The target was a bacterial DNA methyltransferase, and the site was a surface formed by several of its helices and loops. Structures and outcomes were both computed rather than measured, so every binding effect is a prediction.

Target sequence: MQPFTQRVISVIRSIPPGRVMSYGQVAAAAGSPRAARQVVRILHSSSEKHGLPWHRVVNKLGEVAIQEEEGRYTQRVLLEGEGVEFGLGGRIDLEEYAHIPELESEPEPDEVDTDPDDIL

Starting minibinder, 71 residues: QEEEEEAFRRLWARADRLPERDREEGREMVESFVRRRRRGGLSDEEYRRERAIIELALSAFDELNAEEAAQ

The site combined nonpolar and aromatic target residues (Y23, V40, W54), a helical face bearing R37, R41, H44 and E48, and loop residues between N59 and E68. The binder's third helix supplied most of the contacts. Each variant was built on the best design so far and compared with it.

## Variant 1: M29R

M29R, in the binder's second helix, was predicted to diminish binding and was not kept. Methionine had rested against target H44; arginine preserved that contact and added a hydrogen bond to it. Elsewhere, binder D22 gained a salt bridge to target R41, while binder R49 lost its packing against target E48. These mixed changes did not clearly explain the result.

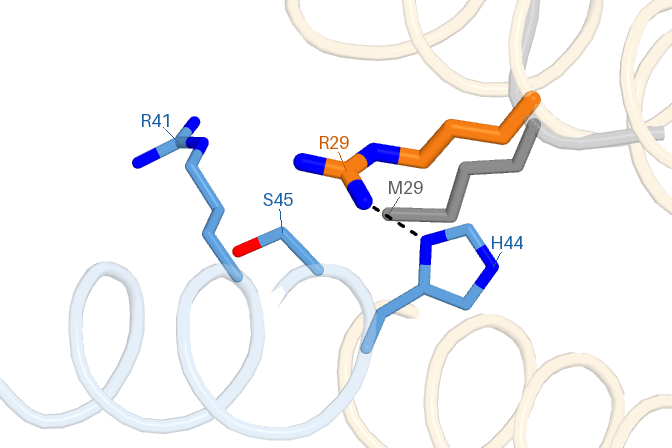
M29R near target R41, H44 and S45, with the old side chain in gray, the new one in orange and target residues in blue. Throughout, dashed lines are the polar contacts of just the one model drawn; some don't hold up in repeat predictions, and the text doesn't count them.

## Variant 2: E3A

E3A, in the first helix, left predicted affinity about the same. Alanine removed a negative charge near target E70 and made no lasting contact of its own. Any repulsion there was probably minor, and the starting design was retained.

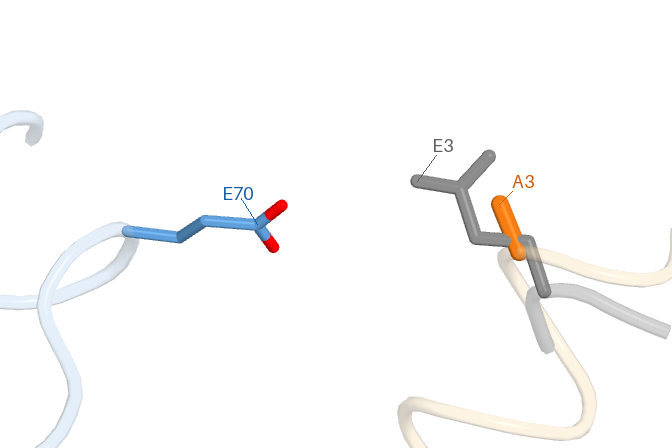
E3A beside target E70.

## Variant 3: R14Y+F61Y

The predicted effect of R14Y+F61Y was negative. In the first helix, binder Y14 still hydrogen-bonded to target Q67 but lacked arginine's salt bridge to target E68, which paired with binder R10 instead. In the third helix, binder Y61 lay against target R37 and V40 as phenylalanine had, and its hydroxyl added no interface bond. Either substitution could have been responsible.

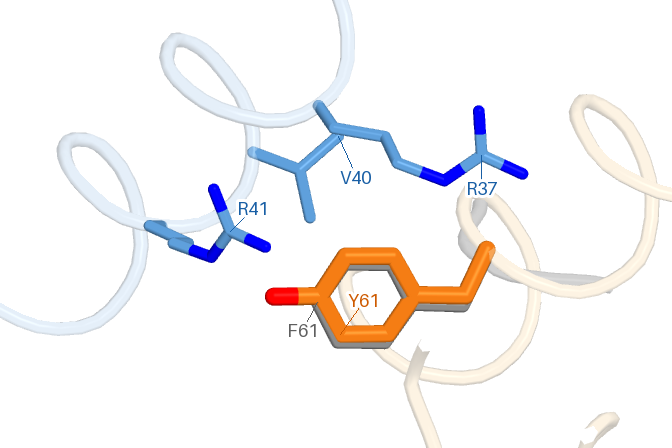
F61Y with target R37, V40 and R41.

## Variant 4: A57S+E67L

A57S+E67L, both in the third helix, had essentially no predicted effect and was not carried forward. Binder position 57 only grazed target V40 and H44 with either side chain. Binder L67 gave up glutamate's salt bridge to target K60 for a nonpolar contact with target L120, possibly an even exchange.

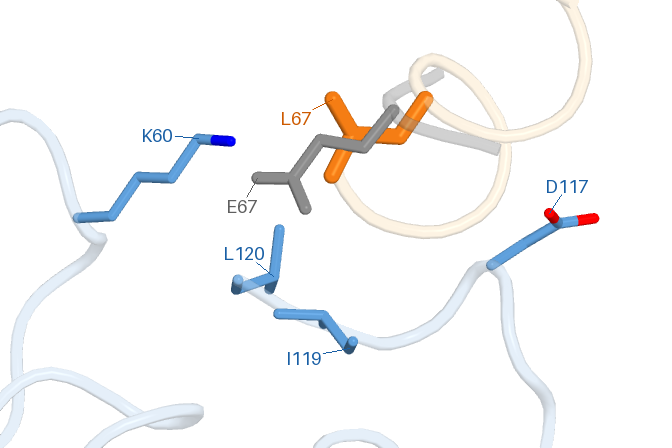
E67L with target K60, D117, I119 and L120.

## Variant 5: D62S+E68Q

D62S+E68Q was expected to leave affinity roughly unchanged and was set aside. The shorter binder S62 lost the hydrogen bond to target Q67, and the neutral binder Q68 lost the salt bridge to target R37. Neither third-helix interaction appeared essential in this background, perhaps because water competes well for such polar groups.

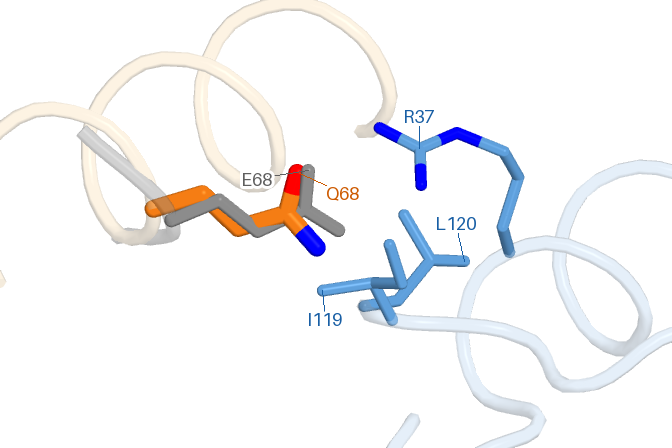
Binder E68Q near target R37, I119 and L120.

## Variant 6: R49E+S59A

With R49E+S59A, predicted binding was little changed, and the starting design stood. Reversing the charge at binder position 49, in the third helix, replaced a salt bridge to target E48 with packing and a hydrogen bond to target W54. Binder A59 rested on target A65 but lacked serine's hydrogen bonds to the loop backbone. The substitutions may each have been harmless here, or their effects may have cancelled.

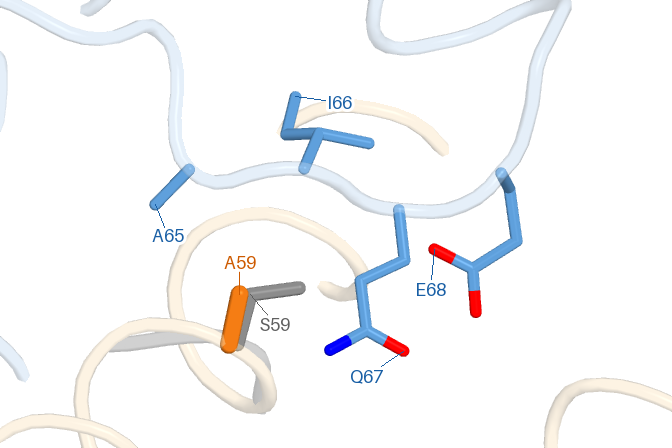
S59A beside target A65, I66, Q67 and E68.

## Variant 7: F61L

F61L was expected to enhance affinity, and this variant became the best design so far. Phenylalanine at this third-helix position had contacted target R37 and V40, whereas leucine contacted only V40. Binder D22 also gained a salt bridge to target R41. A smaller aliphatic side chain may have suited the valine while leaving the nearby target arginines more room than an aromatic ring did.

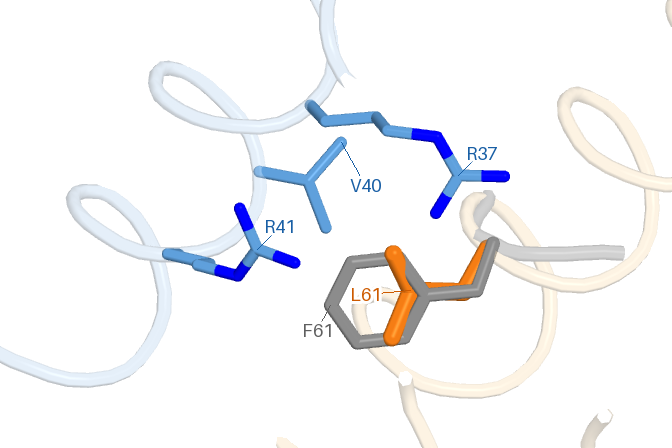
F61L with target R37, V40 and R41.

## Variant 8: R49H

R49H was predicted to diminish binding. In the best design so far, binder R49 lay against target E48 and W54 and formed a salt bridge with the glutamate. Histidine, shorter and mostly uncharged, merely brushed the tryptophan. Unlike glutamate in variant 6, it offered no new bond in return, which plausibly accounted for the decline.

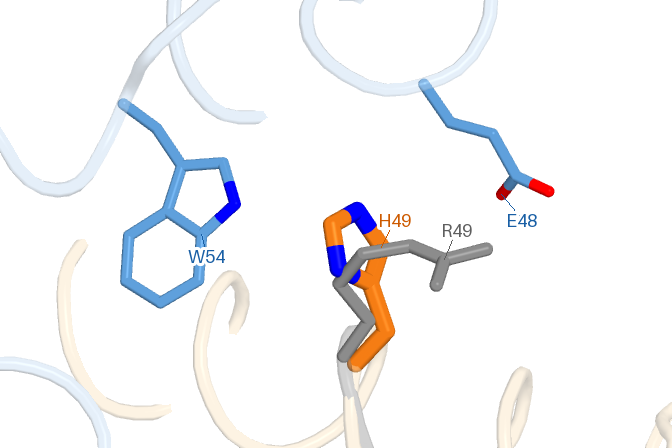
R49H near target E48 and W54.

## Variant 9: A52N+I53R

For A52N+I53R, the predicted effect was strongly negative. Both original third-helix residues had packed against target W54, and neither replacement did. Binder R53 formed a salt bridge with target E48 but left target H44, while binder R14 and D22 lost salt bridges to target E68 and R41, respectively. Removing nonpolar cover from the tryptophan was a likely cause, although the two substitutions were not tested separately.

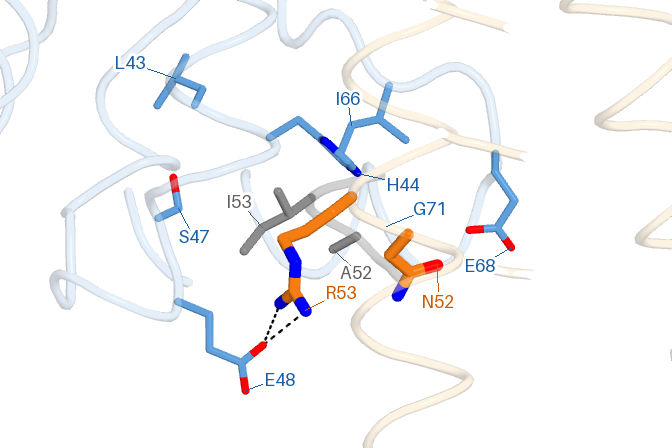
A52N+I53R among target L43, H44, S47, E48, I66, E68 and G71.

## Variant 10: R49E+N65A

R49E+N65A was expected to reduce affinity. Binder E49 again bonded to target W54 in place of the salt bridge to target E48. Farther along the helix, binder A65 could not maintain asparagine's hydrogen bond to target R37. Since R49E had been tolerated in variant 6, that lost bond may have mattered, but the partner substitution and background both differed.

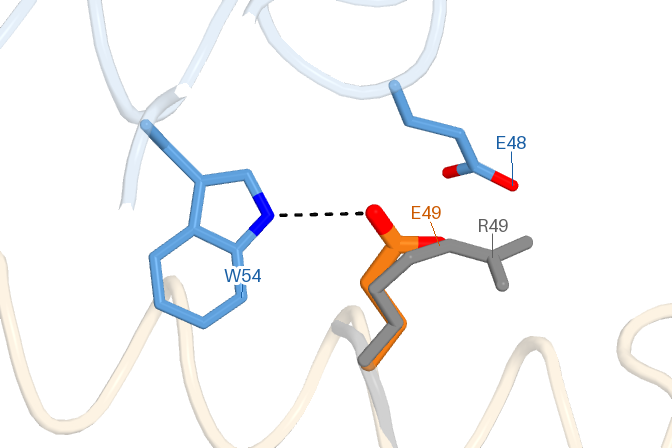
R49E with target E48 and W54.

## Variant 11: Q71Y

Q71Y, at the binder's C terminus, had a negative predicted effect. Neither glutamine nor tyrosine engaged the target persistently, so the contacts offered no explanation.

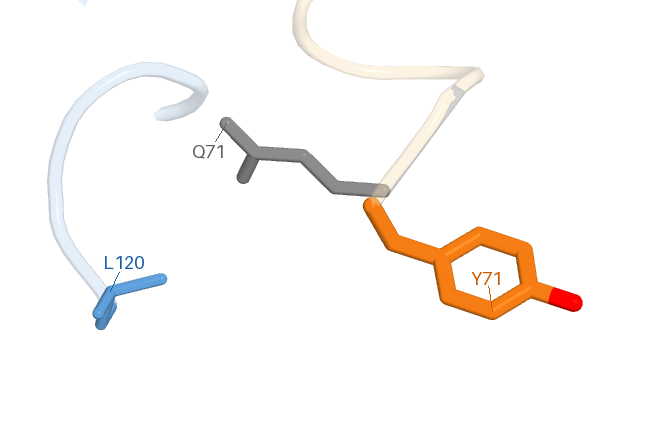
Q71Y and target L120.

## Variant 12: E25D+R49E

E25D+R49E was predicted to diminish binding. In the second helix, binder D25 kept the salt bridge to target R41 but, being one methylene shorter, no longer lay against that arginine. Binder E49 repeated its shift from target E48 to a hydrogen bond with W54, and binder R36 took up the pairing with target E48. Reduced packing at either substituted position could have contributed.

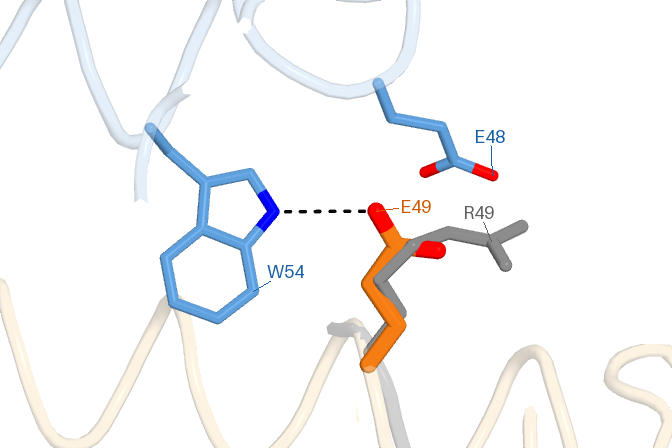
R49E beside target E48 and W54.

## Variant 13: E63S+E68D

E63S+E68D was predicted to boost binding and was carried forward with F61L. Binder S63 kept the hydrogen bond and packing with target N59 while removing a negative charge near target E63. Binder D68 formed a salt bridge with target R37, which the glutamate had scarcely reached in the F61L design.

Contacts also shifted beyond these third-helix positions. Binder R10 replaced R14 as the partner of target E68, binder R14 bonded to the backbone of target I66, and binder E45 bonded to target Y73. Less repulsion and better charge pairing were plausible reasons for the gain, but neither substitution could be credited alone.

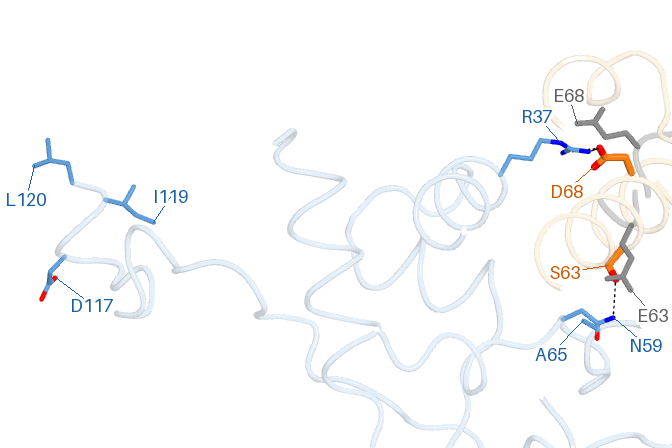
Binder E63S+E68D with target R37, N59, A65, D117, I119 and L120.

## Variant 14: R49E+A52I

The predicted effect of R49E+A52I was negative. Binder E49 bonded to target W54 but lost arginine's contacts with target E48 and Y73. Binder I52 still touched target W54 and reached G71 and T74, yet lacked alanine's packing on target Y73 and its backbone hydrogen bond to target Q67. Binder E45 also parted from that tyrosine, suggesting that added bulk, charge reversal or both disturbed the fit around it.

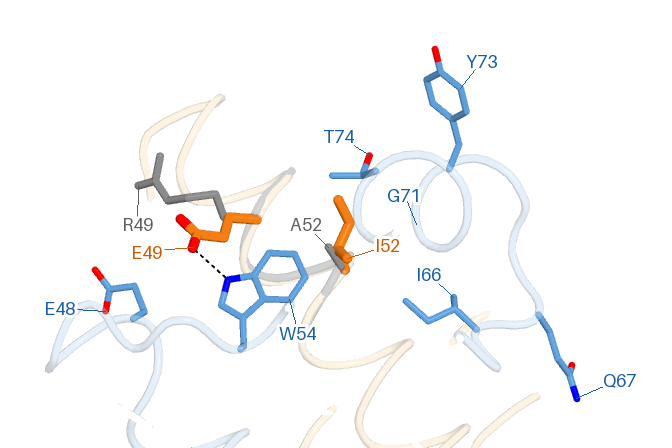
R49E+A52I among target E48, W54, Q67, G71, Y73 and T74.

## Variant 15: R21Q+E50Q

R21Q+E50Q made no appreciable difference to predicted affinity and was not kept. Binder R21, in a loop, had sat against target R37, and binder E50, in the third helix, against target E48. The glutamines removed both like-charge pairings but also most of the contact, so lost packing may have offset any electrostatic relief.

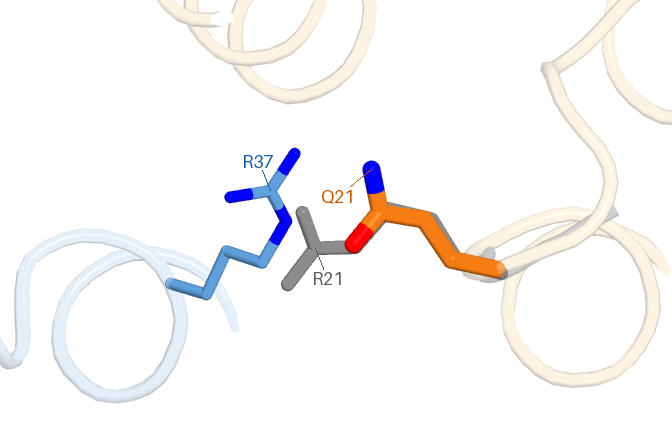
R21Q beside target R37.

## Variant 16: A52S+E55R

A52S+E55R was expected to reduce affinity. Binder S52 stayed against target W54 and bonded to the backbone of target Y73, but the backbone bond to target Q67 disappeared. Binder R55 moved from target Q67 to target E68, forming no salt bridge despite the complementary charge. Binder L56 also lost contact with target Y23 and Q75, suggesting that the middle of the third helix was less well seated.

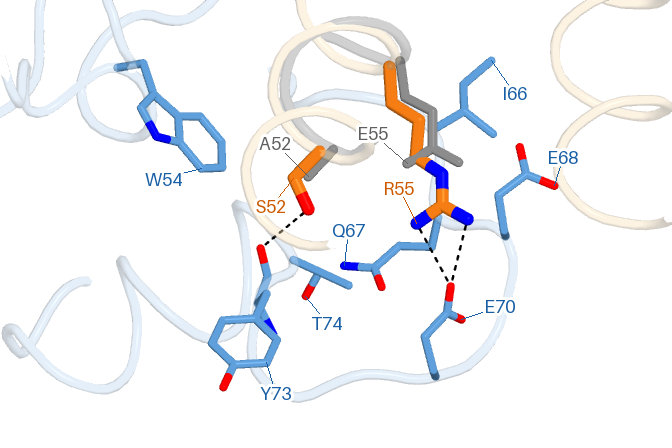
A52S+E55R near target W54, Q67, E68, E70 and Y73.

## Variant 17: R14V+S59I

R14V+S59I was predicted to diminish binding sharply. Binder R14 and S59 had both hydrogen-bonded to the backbone of target I66, which neither nonpolar replacement could do. Binder V14 made no stable contact, while binder I59 remained against target A65. Binder A52 also lost its bond to target Q67, and binder L56 its contact with target L43. Because alanine had been tolerated at position 59 in variant 6, isoleucine's bulk or the loss of both loop anchors seemed a likelier cause than the missing hydroxyl alone.

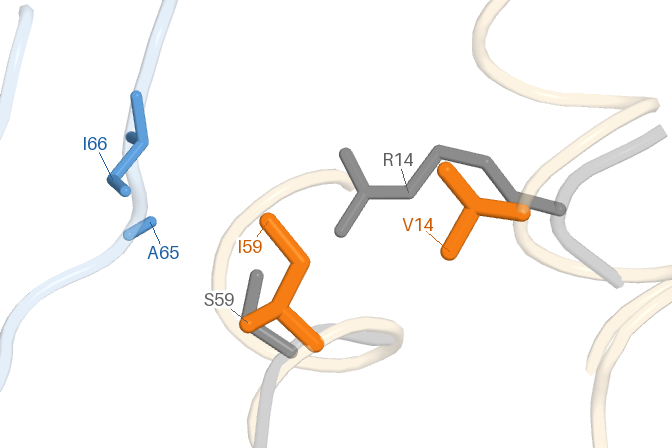
R14V+S59I beside target A65 and I66.

## The resulting design

The best design overall was variant 13, carrying F61L+E63S+E68D. Together, these substitutions were expected to enhance affinity greatly over the starting design, and the modelled interface was a confident prediction.

Final sequence: QEEEEEAFRRLWARADRLPERDREEGREMVESFVRRRRRGGLSDEEYRRERAIIELALSALDSLNAEDAAQ

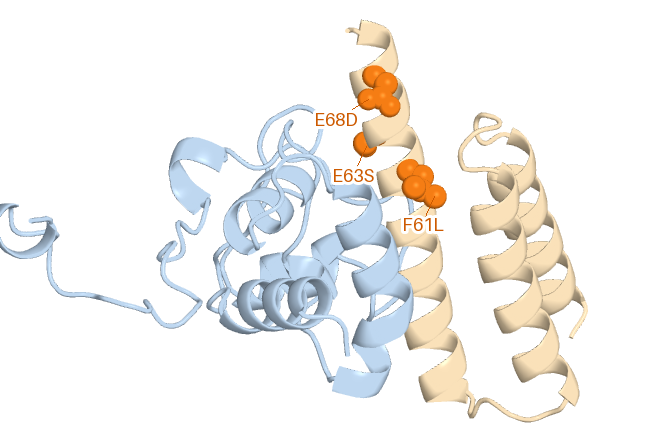
The final complex, with the target in pale blue, the binder in pale orange and side chains that differ from the start as orange spheres.

## What the predictions favored

The predictions favored a closely fitting nonpolar face on the binder's third helix: A52 and I53 against target W54, L56 and A60 against target Y23, L61 against target V40, and L64 against target A36 and R37. Leucine was preferred to phenylalanine at binder position 61. Every replacement of binder A52 fared worse, though always alongside another substitution.

Around this face, the favored design held the target's I66 backbone with binder R14 and S59, and used long charged side chains, binder E25 and R49, against target R41 and E48. A small neutral hydrogen-bonding residue at binder position 63, facing target N59, was favored jointly with aspartate at 68, which joined binder D22 and N65 around target R37.

The predictions argued against polar replacements at binder positions 52 and 53 together, and against branched nonpolar residues at 14 and 59 together. Arginine at 29, histidine at 49 and tyrosine at 71 were each disfavored alone. Simply removing like charges, at binder position 3 or at 21 and 50, brought no predicted gain.